# A nanobody on a Streptomyces peptidoglycan-binding domain protein: predicting the effect of each substitution

The target is a peptidoglycan-binding domain-containing protein from unclassified Streptomyces; the sequence shown may be one domain of it.

Target sequence: MRIRTAAAAAMLALASAAGTMTMATPASAAVSCDSYSHFQLTNGGWAEVPTKGSETDNTNCVLGPGNQSVAVVALQNTLNYCYLAPANKTRLALDGDYGAKTKAAVLYAQQQSGAGQDGVFGPQTSSKMKWYGYAQGCAKR

Starting nanobody, numbered, like the target, sequentially along the chain shown: DVQLQASGGGSVQAGGSLRLSCVASQNILDMINFGWYRQVPGSQRERVALIWAGVIFYAGSVEGRFTISRDNAKNSIYLQMNNLKPEDSAVYYCRATFAGQYWGQGTQVTVSS

Modelled complex:
């Protein structure tokens, strides 16, 4: 392994650290959201918010590339109504698949909400973004 | 405010079938999210079936045995439950999301071995 090369390859080092050292133990892996639950918004509306478990208060979970679940549908629904449609951007299919289009929409929502812009939906993004409250419109939870 | 009434529960032996109905008090043509949930005392509610914008999801424990459907003309959502098992015994609720958290009354399903 060649580690002292100051190569300016903006090649996102594929974090090529597969060699013989093991990587550090995984950080406490965030649990994937597997469902959604109903939360009251600050404007009195109610929204479907990704959670661990159905109809729980547990938002300590993440969604990212490769996730396929009803939790992703809940996220895509809010992204469409609160972020993409108001900006005249193409809406996502509500297919429950966290693919490149869903990641890009999450990045946009993170930019608009002042959250960390990593394209991964997690607890910070959930708390900072607006959620779709149907007739009541979009508001934070 | 939309009212939802679940019905069709009852007692059945394992392997049997039941069909649950949920009737809405208002026209459901514009509603895009419908779910069937169940709860055993002391446990959290579990979503067992969902229609969202034409896409259907099932809990793994009921997939292949339960079928969710809707009939807009009757303002109704159904859950056909086949090959019932004792672990399917619960109070079943229906829900549609518009702008509220109304759960309505549930309907008891009891499956005996």

Every structure and outcome here is computed: none of these nanobodies has been made or tested, and all effects on binding are predictions.

## All three binding loops

The first variant changes Leu50 to Pro in CDR2, and Phe98 to Tyr and Gly100 to Asn in CDR3. What happens to predicted binding?

Result: It is much weaker, so the starting design remains the parent. There, Leu50 packs against target Tyr36, while Phe98 and Gly100 only graze target Tyr134 and Trp46. The model does not place the variant reliably, so its new contacts cannot be read. Proline is smaller than leucine and probably covers Tyr36 less well, but none of the three substitutions can be singled out.

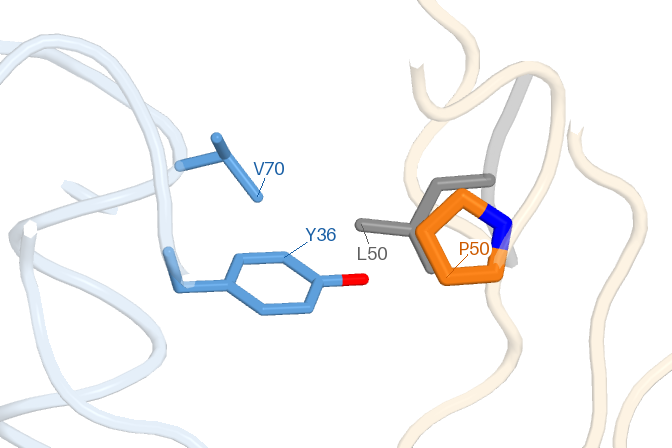
Leu50 to Pro near target Tyr36 and Val70, with the old side chain gray, the new one orange and the target's residues blue. In every panel, a dashed line is a polar contact in that particular model; only those that persist from model to model count as bonds in the text.

One substitution now falls in each loop: Asn33 to Lys in CDR1, Phe57 to Tyr in CDR2 and Arg95 to Ser in CDR3. Does the parent gain or lose?

Result: It loses heavily; predicted binding is much weaker and the parent stays. In the parent, Asn33 hydrogen-bonds to target Tyr36 and Glu48, Phe57 packs on target Val73, and Arg95 packs on target His38 and forms a salt bridge with target Glu55. No trustworthy contacts are available for the replacements. Uncharged serine cannot keep the salt bridge, which is one likely cost among three changes that are not separated.

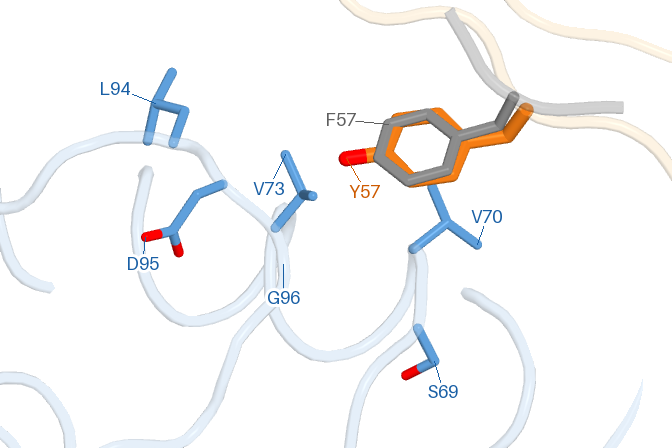
Phe57 to Tyr, with target Ser69, Val70, Val73, Leu94, Asp95 and Gly96 drawn.

A single substitution in CDR3 turns Gly100 into Ile. How does the parent respond to a bulkier residue here?

Result: Predicted binding is weaker, and glycine is kept. Gly100 lies at the edge of target Trp46; Ile100 instead brushes target Ala135 and Gln136. Elsewhere, the backbone of Arg47 gains a hydrogen bond to target Ser54, but Thr97 no longer packs on target Glu48, nor Trp103 on target Glu55. The added bulk may disturb these neighbors, and here the effect does belong to position 100 alone.

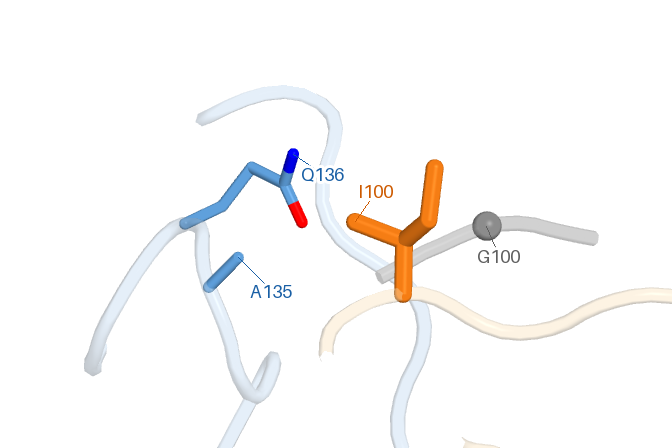
Gly100 to Ile near target Ala135 and Gln136, with the old binder laid onto the new pose.

## The second and third loops

This variant combines Phe57 to Leu in CDR2 with Phe98 to His and Gly100 to Val in CDR3. Is the trio better or worse than the parent?

Result: Much worse: predicted binding is far weaker, and none of the three is adopted. Phe57 packs on target Val73, while Phe98 has only a light touch on target Tyr134, and Gly100 on target Trp46. The variant's own contacts are too uncertain to compare. Leucine is nonpolar but lacks the aromatic ring, which may contribute, though the shares of the three cannot be told apart.

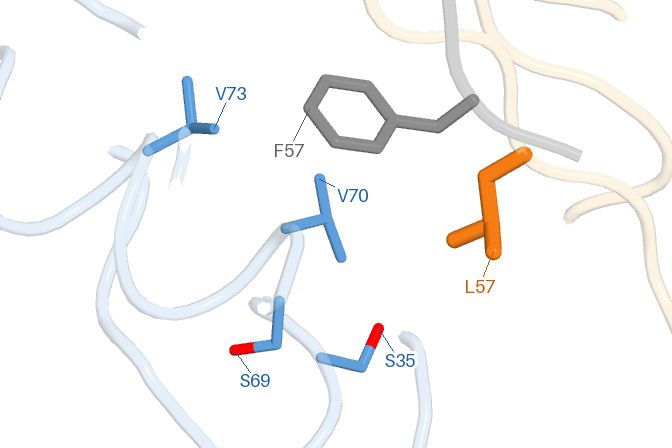
Phe57 to Leu, with target Ser35, Ser69, Val70 and Val73 drawn.

Three CDR2 positions change together: Leu50 to Tyr, Ala53 to Gly and Val55 to Ala. What does this do to the parent?

Result: Predicted binding is much weaker, and the parent is unchanged. Leu50 packs on target Tyr36, whereas Ala53 and Val55 each make slight contact with target Leu94. Glycine and alanine are smaller than the residues they replace, so they probably offer Leu94 less nonpolar surface. That remains a guess, because the new arrangement is unresolved and the tyrosine arrived at the same time.

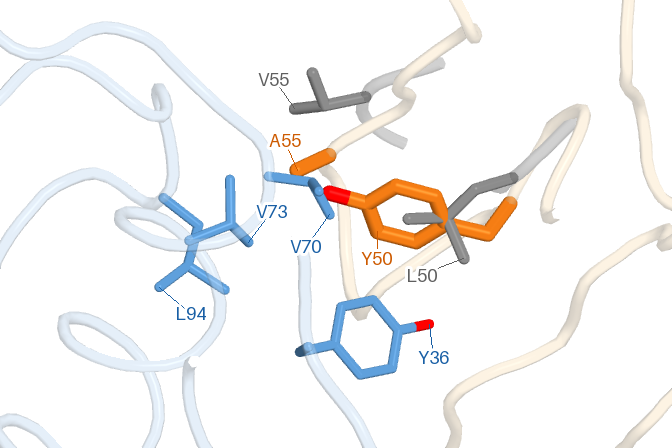
Leu50 to Tyr and Val55 to Ala, with target Tyr36, Val70, Val73 and Leu94 drawn.

Ala99, in CDR3, becomes Ser, and nothing else changes. What follows from adding one small polar group?

Result: Predicted binding is weaker, so Ala99 stays. The contacts do not explain why: Ala99 has no lasting contact with the target in the parent, and Ser99 is not placed dependably. The loss belongs to this substitution, but its cause stays open.

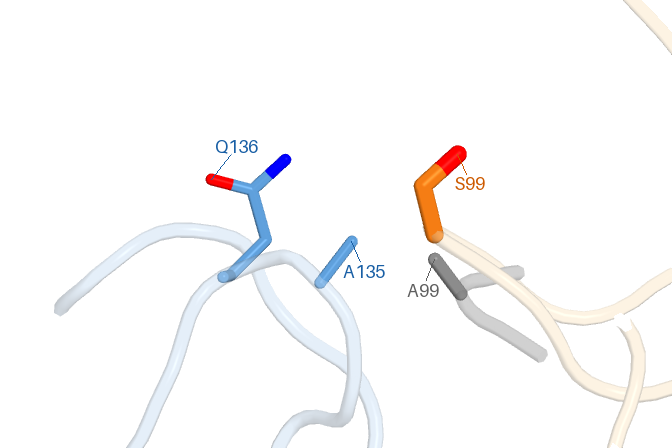
Ala99 to Ser, with target Ala135 and Gln136 drawn.

The next variant pairs a CDR2 substitution, Val55 to Gln, with two in CDR3, Arg95 to Tyr and Thr97 to Pro. How does it compare with the parent?

Result: Its predicted binding is much weaker, and the parent carries on. Thr97 is well used: it hydrogen-bonds to target His38 and Glu48 and packs on both as well as on target Tyr134. Arg95 contributes its salt bridge with target Glu55, and Val55 grazes target Leu94. Tyrosine lacks arginine's positive charge, so the salt bridge is probably lost, but the model gives no dependable view of the replacements.

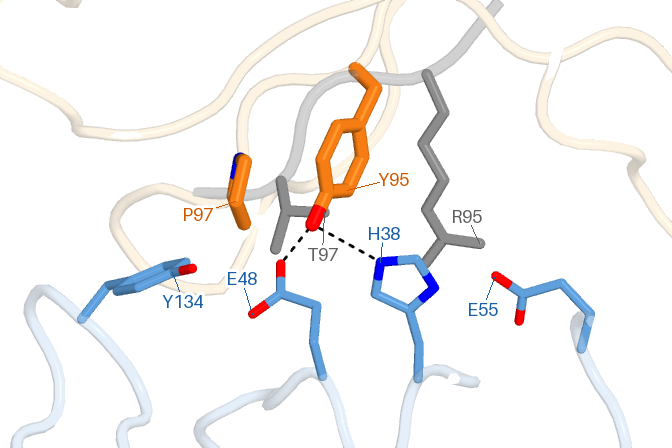
Thr97 to Pro and Arg95 to Tyr, with target His38, Glu48, Glu55 and Tyr134 drawn.

Now Leu50 becomes Thr and Phe57 becomes Tyr in CDR2, while Gly100 becomes Lys in CDR3. Does the parent tolerate the more polar set?

Result: It does not; predicted binding is much weaker and all three are dropped. Leu50 and Phe57 are nonpolar residues resting on target Tyr36 and Val73, and Gly100 only skims target Trp46. The added polarity may suit these surfaces less well. With no reliable view of the variant, the blame cannot be divided.

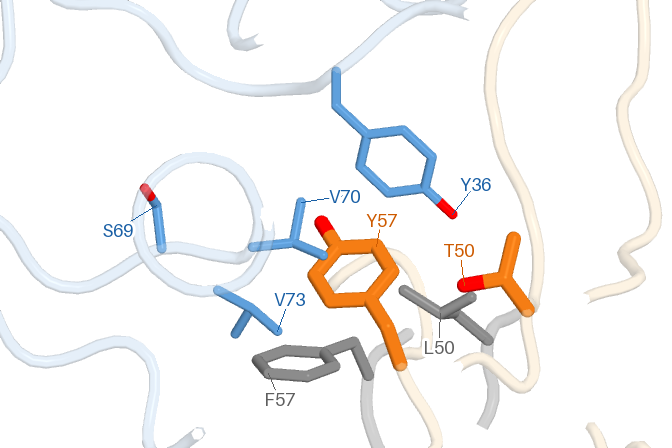
Phe57 to Tyr and Leu50 to Thr, with target Tyr36, Ser69, Val70 and Val73 drawn.

## The first loop beside the third

Asn33 in CDR1 becomes Asp, and in CDR3 Phe98 becomes Asp and Gly100 becomes Asn. What is the effect of this set?

Result: Predicted binding is much weaker, and the parent holds. Asn33 hydrogen-bonds to target Tyr36 and Glu48, while Phe98 and Gly100 lightly touch target Tyr134 and Trp46. Aspartate is close to asparagine in size but negatively charged, so it probably repels Glu48. Charge is a suspect rather than a proven cause, since the new contacts are unresolved and three positions changed.

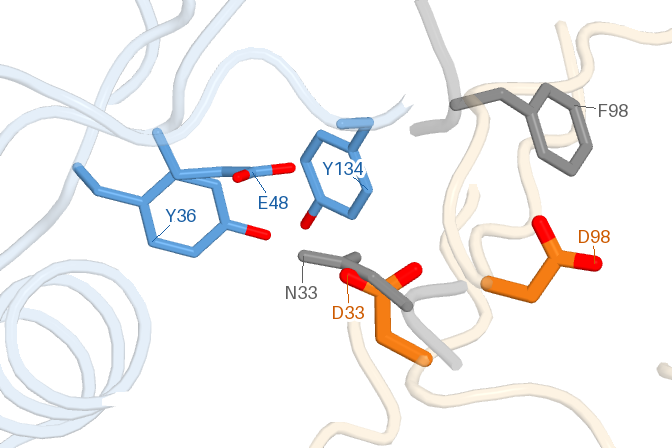
Asn33 to Asp and Phe98 to Asp, with target Tyr36, Glu48 and Tyr134 drawn.

Here Ile32 in CDR1 becomes Lys, and in CDR3 Arg95 becomes Thr and Phe98 becomes Arg. Where does that leave predicted binding?

Result: Much weaker, with no change of parent. Arg95 packs on target His38 and forms a salt bridge with target Glu55, which uncharged threonine cannot maintain. Ile32 has no settled target contact, and Phe98 meets target Tyr134 only lightly. Losing the charge at position 95 is a likely part of the cost, but the new pose is too unsure to confirm it.

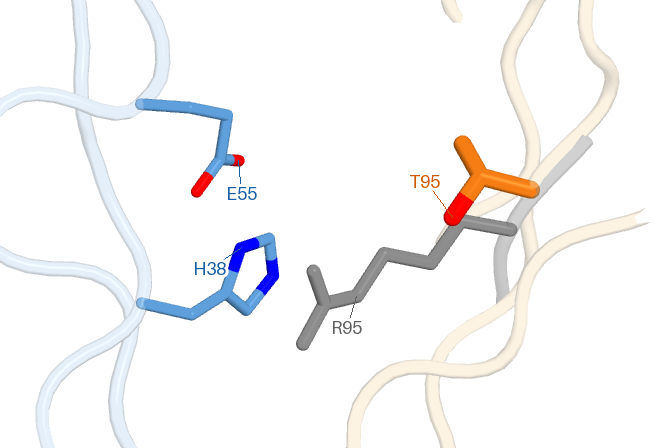
Arg95 to Thr, with target His38 and Glu55 drawn.

## The second loop beside the third

Leu50 in CDR2 becomes Tyr, while Thr97 and Ala99 in CDR3 become Lys and Ile. Does this combination help the parent?

Result: No, predicted binding is much weaker and the parent is retained. Thr97 hydrogen-bonds to target His38 and Glu48 and packs on both and on target Tyr134, while Leu50 covers target Tyr36. Ala99 has no consistent partner. Lysine is much longer than threonine and may not fit the same space, but the variant's contacts are undefined and the changes are mixed.

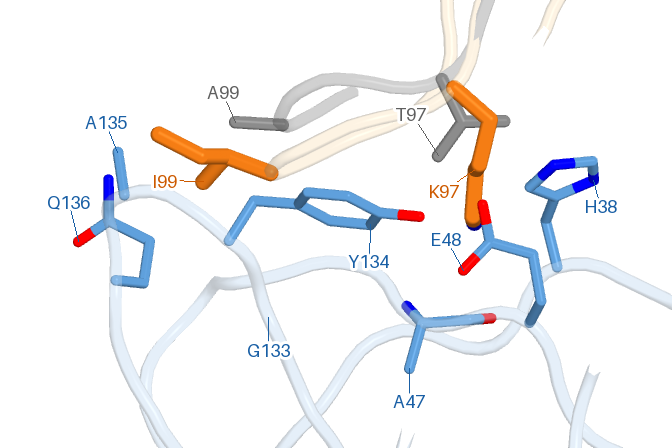
Thr97 to Lys and Ala99 to Ile, with target His38, Ala47, Glu48, Gly133, Tyr134, Ala135 and Gln136 drawn and the variant laid onto the earlier design's pose.

One CDR2 substitution is made alone: Trp52 to Asn. How much depends on this side chain?

Result: A great deal, since predicted binding is much weaker without it; Trp52 stays. It packs on target Tyr36, Glu48, Val73, Ala74 and Asn77, more target residues than any other side chain in the parent. Asparagine is smaller, polar and not aromatic, so it probably cannot cover the same surface. Its own contacts are not reliably modelled, but the loss can be assigned to this position.

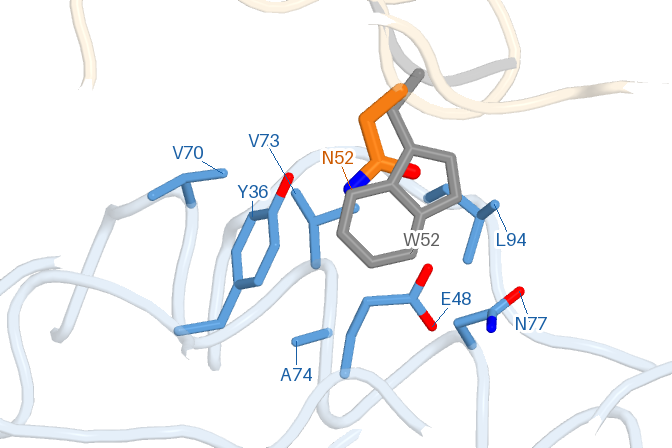
Trp52 to Asn, with target Tyr36, Glu48, Val70, Val73, Ala74, Asn77 and Leu94 drawn and the variant laid onto the earlier design's pose.

Val55 in CDR2 becomes Leu, and in CDR3 Phe98 becomes Leu and Gln101 becomes Phe. What does this trio do?

Result: Predicted binding is stronger, and all three substitutions enter the new parent. The binder shifts on the target. Val55 only skimmed target Leu94, while Leu55 packs on target Asp95. Gln101 packed on target Trp46; Phe101 packs on both Trp46 and His38. Leu98 keeps a light touch on target Tyr134. Ala53 now packs on Leu94 and the Arg47 backbone hydrogen-bonds to target Ser54, although Tyr37 loses its hydrogen bond to target Glu55 and Trp103 its packing there. The ring at 101 plausibly suits its aromatic neighbors, but the gain belongs to the trio.

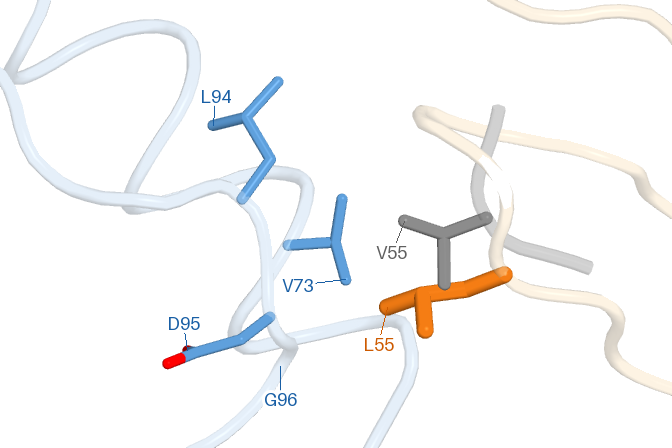
Val55 to Leu, with target Val73, Leu94, Asp95 and Gly96 drawn.

## The first loop and the far part of the third

Met31 in CDR1 becomes Phe, and in CDR3 Arg95 becomes Asn and Ala99 becomes Ser. How does this set fare in the new parent?

Result: Predicted binding is stronger again, and all three are carried forward. The contacts do not readily show why. Arg95, which in this parent hydrogen-bonds to and packs on target His38, gives way to an asparagine that hardly reaches it. Position 31 has no steady target contact before or after. Ser99 lightly meets target Gly133, Tyr134 and Ala135, much as Ala99 met the last two. The pose also shifts, and the gain cannot be assigned to any one substitution.

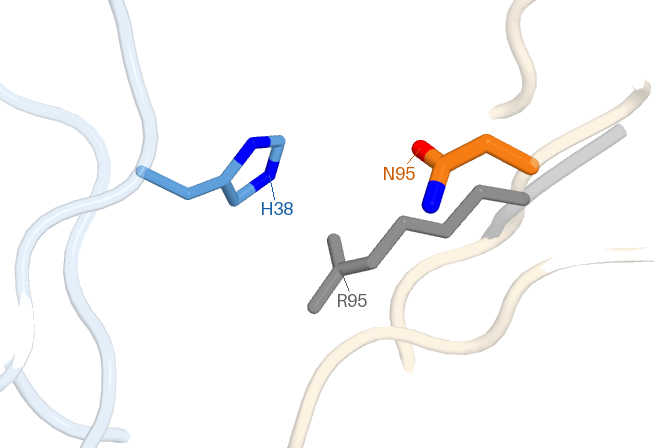
Arg95 to Asn, with target His38 drawn.

Ser99, in CDR3, becomes Leu on its own. Is a larger, nonpolar side chain an advantage?

Result: It is not; predicted binding is weaker and Ser99 remains. Its light contacts with target Gly133, Tyr134 and Ala135 disappear, and Leu99 finds no steady replacement. Thr97 gains a hydrogen bond to target His38 and packing on His38 and Glu48, yet this does not make up the difference. Leucine's extra bulk probably fits poorly here.

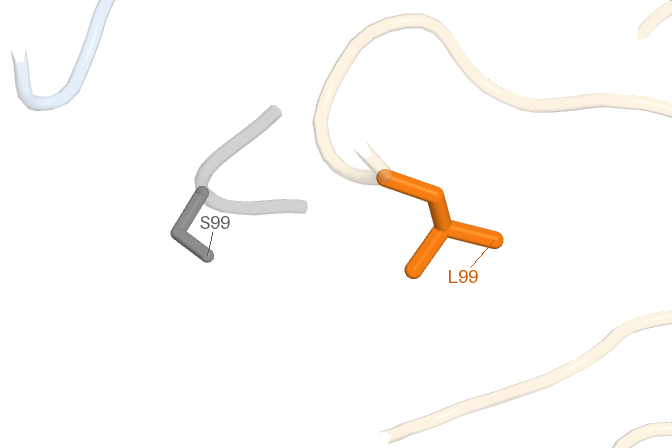
Ser99 to Leu, with the old binder laid onto the new pose and no target residue close enough to be drawn.

Phe34, in CDR1, becomes Ile. Can this single substitution alter predicted binding?

Result: Yes, predicted binding is stronger, and Ile34 joins the parent. Neither side chain has a steady target contact, so the effect is probably indirect. The one new contact lies in CDR3, where the backbone of Ser99 now hydrogen-bonds with the backbone of target Ala135. The smaller isoleucine may let the loops settle differently, though the contacts alone cannot establish that.

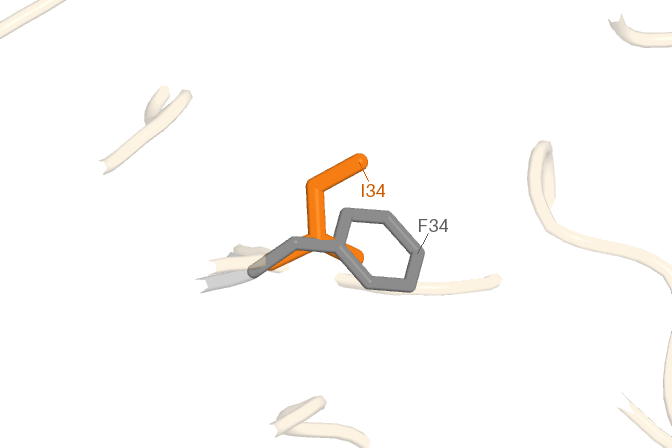
Phe34 to Ile, with no target residue close enough to be drawn.

Leu98, in CDR3, becomes Ile, a nonpolar residue of the same size. Does so small a change matter?

Result: It matters greatly: predicted binding is much weaker, and Leu98 is kept. Ile98 touches target Tyr134 as lightly as Leu98 did, so that contact does not explain the difference. The losses are nearby: the Ser99 backbone hydrogen bond with target Ala135, and the packing of Phe101 on target Glu48 and Tyr134. Since the two residues differ only in shape, isoleucine's branching probably disturbs the loop.

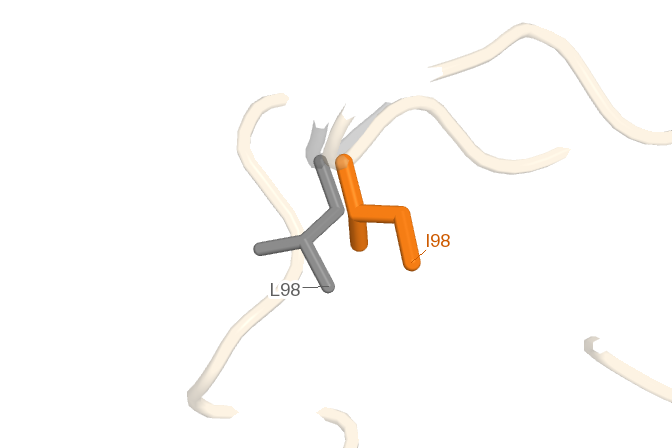
Leu98 to Ile, with no target residue close enough to be drawn.

## What this target wants from a binder

The overall best is the parent that gained Ile34. It differs from the start by Met31 to Phe, Phe34 to Ile, Val55 to Leu, Arg95 to Asn, Phe98 to Leu, Ala99 to Ser and Gln101 to Phe, and its predicted binding is far stronger than the starting design's.

Best design: DVQLQASGGGSVQAGGSLRLSCVASQNILDFINIGWYRQVPGSQRERVALIWAGLIFYAGSVEGRFTISRDNAKNSIYLQMNNLKPEDSAVYYCNATLSGFYWGQGTQVTVSS

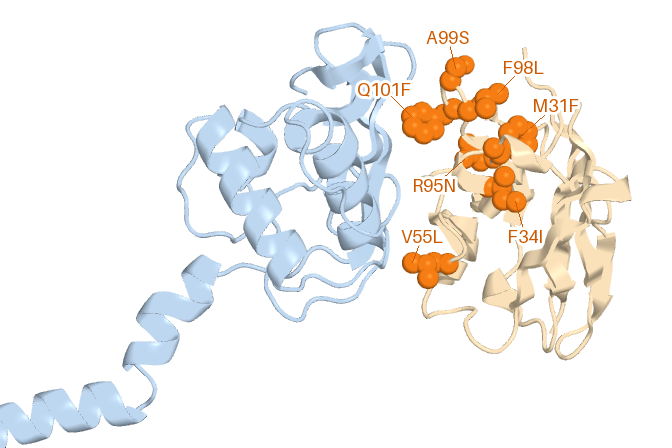
The whole final complex, with the target pale blue, the binder pale orange and the side chains that differ from the start shown as orange spheres.

The predictions favor a broad aromatic side chain at position 52, where tryptophan covers target Tyr36, Glu48, Val73, Ala74 and Asn77; this is the clearest lesson, because Trp52 was tested alone. Around it, they favor nonpolar residues: leucine at 50 against Tyr36, phenylalanine at 57 against Val70 and Val73, and leucine at 55 beside Asp95. Support for these three is weaker, since their substitutions always came in groups.

In CDR3, phenylalanine at 101 suits the surface formed by target His38, Trp46, Glu48 and Tyr134, though it arrived with two other changes. Leucine at 98 is preferred to isoleucine even though it hardly touches the target, a hint that loop shape can matter as well as contact. Bulk is best avoided at 99 and 100: leucine at 99 and isoleucine at 100 each weaken predicted binding alone. Serine at 99 belongs to a successful group, yet alone in the starting design it hurts. Threonine at 97 is worth keeping, as both groups that replaced it did much worse.

Charge needs care. Asparagine at 33 hydrogen-bonds to target Glu48, and groups containing lysine or aspartate there fared badly. Arg47, never varied, forms a salt bridge with target Glu55 and hydrogen bonds with Ser35 and Tyr36, so it is sensibly left alone. Position 95 is less settled: groups that removed its arginine failed in the starting design, yet asparagine belongs to a successful group in a later, shifted pose. A substitution is best judged in the parent that will carry it.